User: The target is an acyl carrier protein from Lactobacillaceae, and the starting design is an antibody Fv. How does it sit on the target?

Target: MADKNAIFDKVKEIVVDQSDVKAEDIKMDTNFKEELDLDSLDLFEIIDALEDEYDIEIDSDNDIATVQQLVDYVAGKVEE

Starting design: VH: EVTLKESGPALVKPTQTLTLTCTFSGFSLSTSGIGVGWIRQPPGKALEWLANIYRRNVKLYNPSLKNRLTISKDTSKNQVVLTMTNMDPVDTATYYCARLEVFYADVWGQGTMVTVSS VL: DIQMTQSPSSLSASVGDRVTITCLASEDIRKRLAWYQQKPGKAPKLLIYAADNLQSGVPSRFSGSGSGTDYTLTISSLQPEDFATYYCQQARMLPLTFGGGTKVEIK

Reply: It covers a hydrophobic patch flanked by acidic residues. Numbering is sequential along each chain, with binder residues marked VH or VL and unmarked residues belonging to the target. VH Y54, VH V102 and VH F103 cover the patch at L41 and F44. On one side, VH R55 forms salt bridges with D48 and D52, and VH R56 with D52 and D55. On the other, the VL loops meet K33, D37, D39, S40 and D42. All structures and binding changes here are computed predictions, not observations.

User: Should the candidate with VH V58R and VL M93Y be considered a downgrade from the start?

Reply: No, it is a predicted upgrade and becomes the current lead. VH V58 only grazes the target, whereas the longer arginine lies against F44 and I47. VL Y93 keeps methionine's contacts with K33 and D39. Better coverage of the patch may help, although VH V102 leaves L41 and neither replacement can be credited alone.

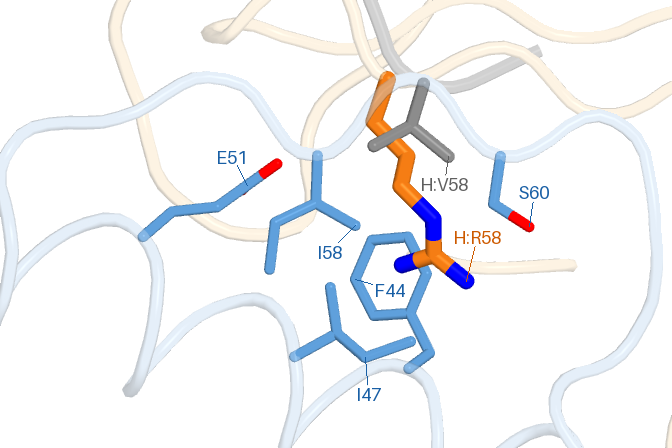
VH V58R, with the old side chain gray, the new one orange, and target F44, I47, E51, I58 and S60 blue. The close-ups each come from a single predicted structure, whose polar contacts are dashed; the discussion ignores those that don't recur across predictions.

User: Could VH R55K with VH F103R weaken the interaction?

Reply: Yes, the pair is expected to weaken it, so the lead stays. VH K55 loses the salt bridges to D48 and D52 and rests against D39. VH R103 keeps F44 and pairs with E45, but gives up S40 and L41. The Fv binds in a different orientation, which makes blame hard to assign.

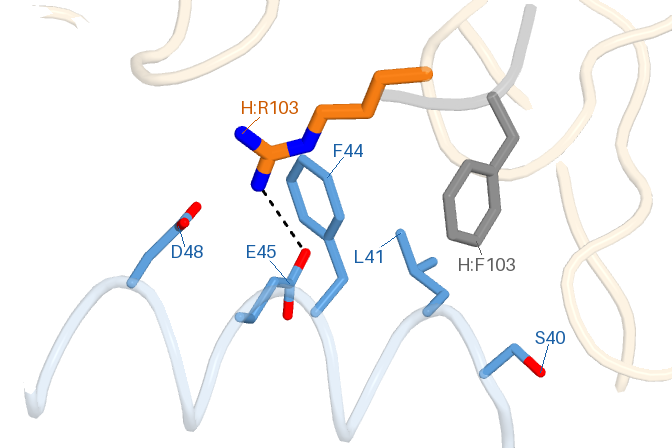
VH F103R beside target S40, L41, F44 and E45.

User: Is the VL L94T candidate worse at binding than the current lead?

Reply: No, they are comparable in the predictions, and leucine stays. Both residues hydrogen-bond to S40 through their backbone, which probably explains why the side chain swap matters little.

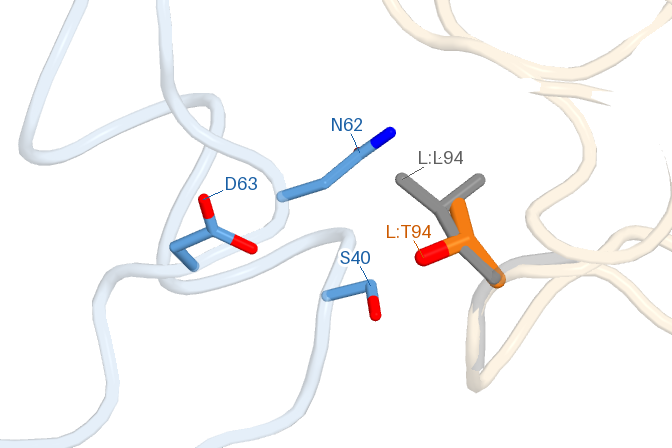
VL L94T near target S40, N62 and D63.

User: Does VH Y54F with VL R32N strengthen binding?

Reply: No, modelled binding stays about the same, and neither is kept. VH F54 still rests on F44, suggesting that the hydroxyl is dispensable. VL N32 keeps L41 but loses the salt bridges to D39 and D42, while VH V102 regains L41. Those bridges may add little, or their loss may be offset.

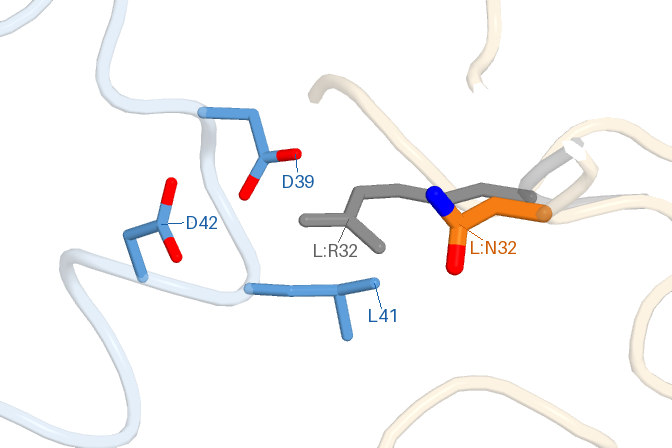
VL R32N with target D39, L41 and D42.

User: Explain whether VH Y54L with VH R56G gains or loses affinity.

Reply: It loses a great deal of predicted affinity and is dropped. Glycine removes VH R56's salt bridges to D52 and D55, its packing against E51 and its hydrogen bond to the I56 backbone. VH L54 still touches F44, but VH V102 no longer does. The missing arginine is a plausible cause, though losing the aromatic ring may contribute.

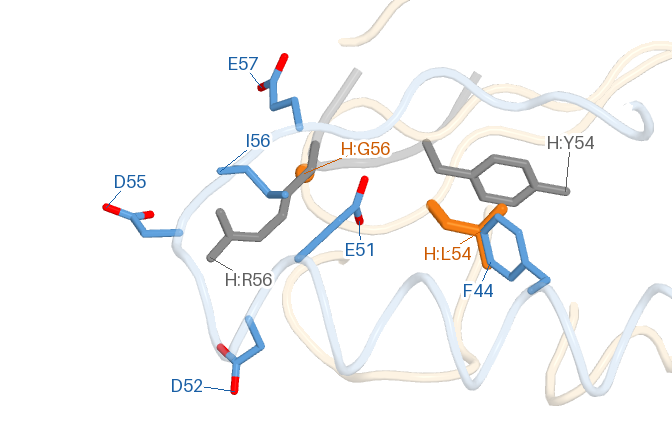
VH R56G and VH Y54L with target F44, E51, D52, D55 and I56.

User: Would VH S32T with VH R58K be a downgrade?

Reply: Yes, a predicted downgrade, so the lead is unchanged. VH T32 loses serine's hydrogen bond to D48. VH K58 keeps F44 and trades I47 for contact with S60 and a salt bridge to E51. The new charge pair apparently cannot cover the combined losses.

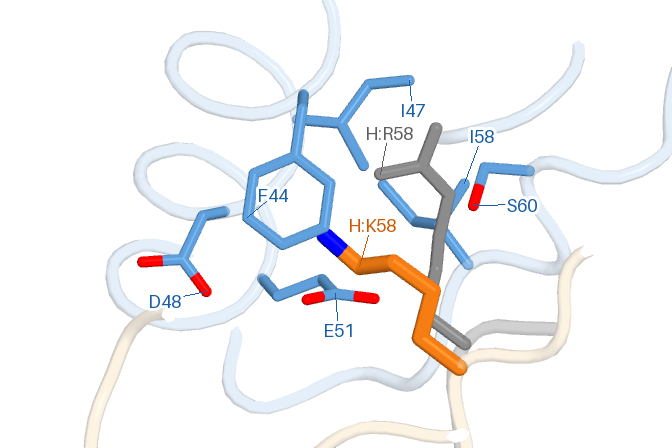
VH R58K among target F44, I47, E51 and S60.

User: Could VH Y54R with VH R56K loosen the interaction?

Reply: Yes, computed binding is far weaker, and both are discarded. VH R54 stays on F44 and adds salt bridges to E45 and D48. VH K56 still pairs with D55 but loses D52 and the I56 backbone. The Fv also shifts, taking VH V102 off F44 and VH F103 off S40. Even on an acidic target, the placement of positive charge seems to matter more than its amount.

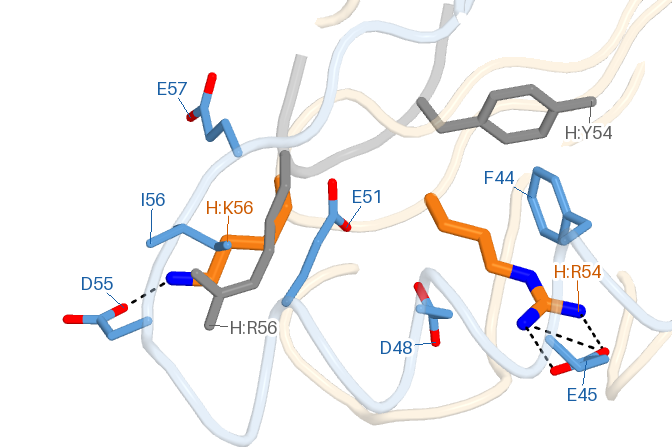
VH R56K and VH Y54R with target F44, E45, D48, D55 and I56.

User: Is the candidate with VH R56K and VH N57D a poorer binder than the current lead?

Reply: Yes, it is predicted to be worse and is set aside. VH K56 holds none of arginine's contacts steadily. VH N57 only brushes E57 and D59, and aspartate finds no lasting partner. Lysine lacks arginine's broad hydrogen-bonding group, and the added negative charge may be repelled by this acidic surface.

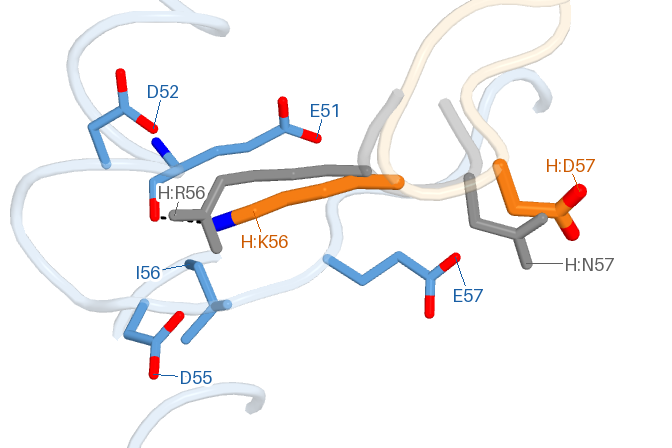
VH R56K and VH N57D near target E51, D52, D55, I56 and E57.

User: Does VH R55K with VH R58I tighten binding?

Reply: No, predicted binding is about level, so the lead stands. VH K55 keeps the bridge to D52 but loses D48. VH I58 covers F44 and I47 as arginine does, and also meets D48 and E51. This suggests that packing matters more than charge at VH 58, though gains elsewhere, including a salt bridge from VH K66 to D61, may hide a cost.

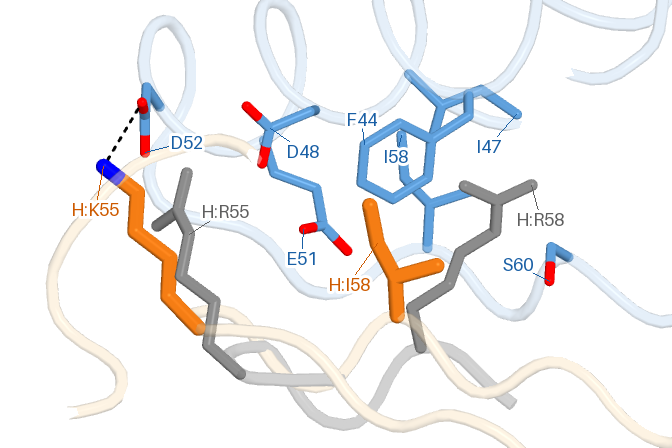
VH R58I and VH R55K with target F44, I47, D48, E51 and D52.

User: Does the candidate with VL R32S and VL Y93W gain or lose affinity?

Reply: It gains predicted affinity and becomes the current lead. VL W93 keeps K33 and D39, and its larger ring also reaches L38. VL S32 gives up L41 and the salt bridges to D39 and D42, while VH V102 returns to L41. The added nonpolar contact may outweigh those losses, but the effects of the replacements cannot be separated.

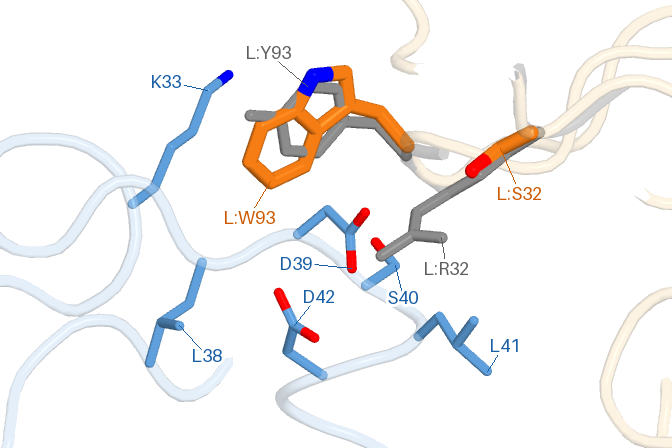
VL Y93W and VL R32S with target K33, L38, D39, L41 and D42.

User: Should VH R56T with VL R30Y count as a step down?

Reply: Yes, a large step down in computed binding, and neither carries forward. VH T56 touches and hydrogen-bonds to E51 but loses D52, D55, I56 and E57. In the current lead, VL R30 forms salt bridges with D37, D39 and D42, whereas tyrosine only packs and hydrogen-bonds at D37. Removing a positive partner from both acidic flanks probably explains the drop.

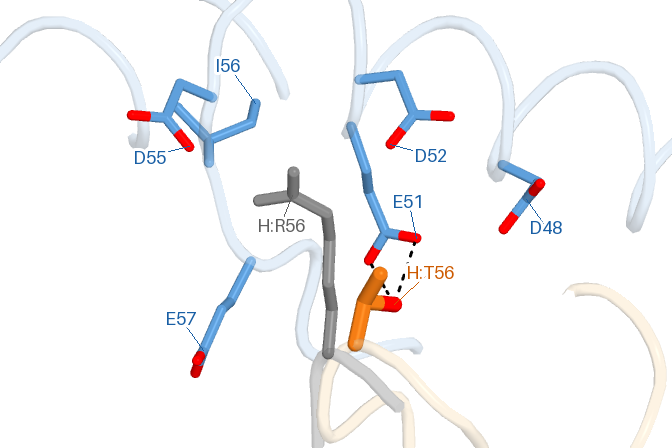
VH R56T beside target E51, D52, D55, I56 and E57.

User: Could VL R92A weaken the interaction?

Reply: Unlikely; it is expected to strengthen it, and this candidate becomes the current lead. Alanine gives up salt bridges to D37 and D39, but its backbone keeps the hydrogen bond to the S40 backbone and bonds further with S40. VL R30, which already pairs with those aspartates, now also lies against D39. A small side chain may let the loop settle better.

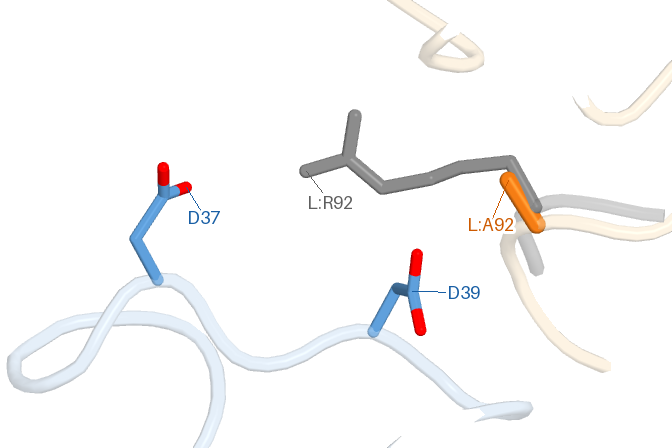
VL R92A with target D37 and D39.

User: Does the VL R30K candidate bind worse than the current lead?

Reply: No, they are predicted to be comparable, and arginine stays. Lysine keeps the hydrogen bond to the D37 backbone and the contacts with D39, while exchanging a salt bridge to D37 for one to D42. VL E27 also pairs with K33. Either positive side chain seems to suit this cluster.

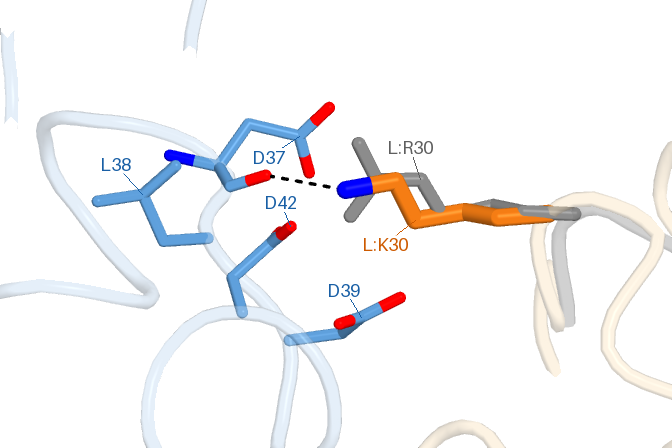
VL R30K near target D37, L38, D39 and D42.

User: Does VL A92F strengthen binding?

Reply: No, modelled binding gets weaker, so alanine remains. Phenylalanine lies against D39 and keeps the bond to the S40 backbone, but loses alanine's additional hydrogen bond. Packing of VL R30 against D39 and VL L94 against S40 also disappears. Despite new contacts elsewhere, the rigid ring may disturb the loop's fit.

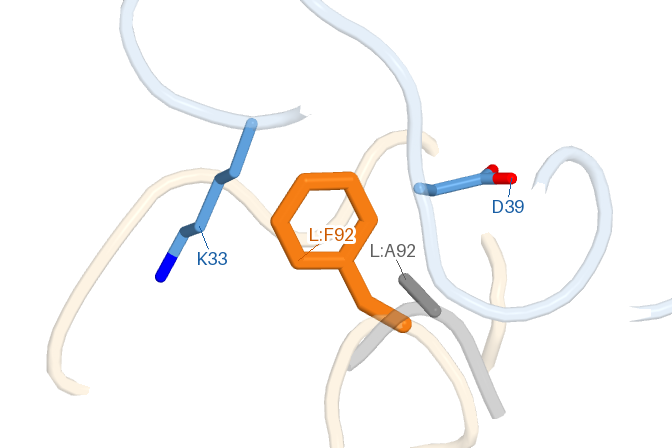
VL A92F with target K33 and D39.

User: Explain whether VH R58F with VL A92R gains or loses affinity.

Reply: Neither; predicted affinity is conserved, and the lead holds. VH F58 covers F44 and I47 as arginine does. VL R92 recovers its bridges to D37 and D39 but loses the additional S40 bond, and VL R30 leaves the D37 backbone. Since alanine outperforms arginine at VL 92 as a lone replacement, VH F58 may be offsetting a loss, though it is not tested alone.

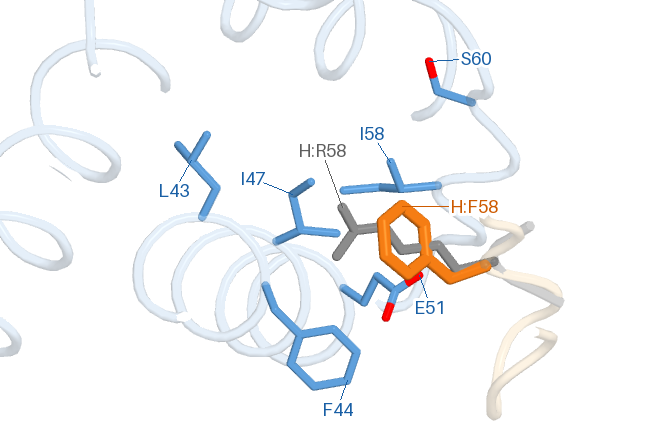
VH R58F among target L43, F44, I47 and E51.

User: Is VL K31N a downgrade from the current lead?

Reply: No, it is essentially a lateral move in the predictions and is not adopted. Neither lysine nor asparagine makes a lasting contact with the target, which fits the lack of effect.

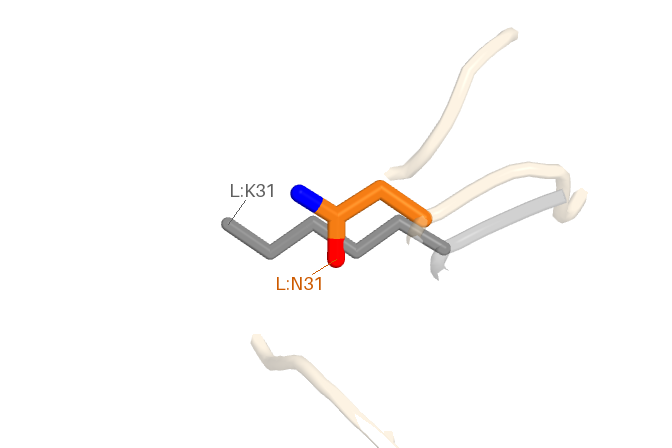
VL K31N, with no target residue close enough to be drawn.

User: Which design is best overall?

Reply: It is the one carrying VH V58R, VL R32S, VL R92A and VL M93W. Its predicted binding is far better than the starting design's, with moderate confidence in the modelled interface.

Final design: VH: EVTLKESGPALVKPTQTLTLTCTFSGFSLSTSGIGVGWIRQPPGKALEWLANIYRRNRKLYNPSLKNRLTISKDTSKNQVVLTMTNMDPVDTATYYCARLEVFYADVWGQGTMVTVSS VL: DIQMTQSPSSLSASVGDRVTITCLASEDIRKSLAWYQQKPGKAPKLLIYAADNLQSGVPSRFSGSGSGTDYTLTISSLQPEDFATYYCQQAAWLPLTFGGGTKVEIK

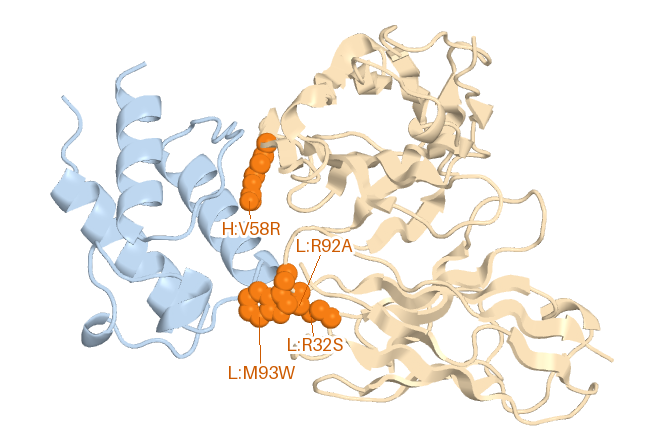
The whole final complex, with the target pale blue, the binder pale orange and side chains that differ from the start as orange spheres.

User: What does this target want from a binder?

Reply: The predictions favor covering L41, F44 and I47, using an aromatic ring at VH 54, hydrophobic VH V102 and VH F103, and a side chain at VH 58 that reaches I47, as arginine, isoleucine and phenylalanine do.

On the acidic flanks, they favor VH S32 for its hydrogen bond, positive residues at VH 55 and VL 30, and especially VH R56. Every candidate lacking that arginine fares worse, although each carries another replacement too. Around L38 to S40, they favor small alanine at VL 92, backbone hydrogen bonds from VL 92 and VL 94, and tryptophan at VL 93 together with serine at VL 32.

They argue against a bulky ring at VL 92 and, less directly, against an acid at VH 57 or arginine in place of the aromatics at VH 54 and VH 103. Extra salt bridges alone do not reliably improve predicted binding.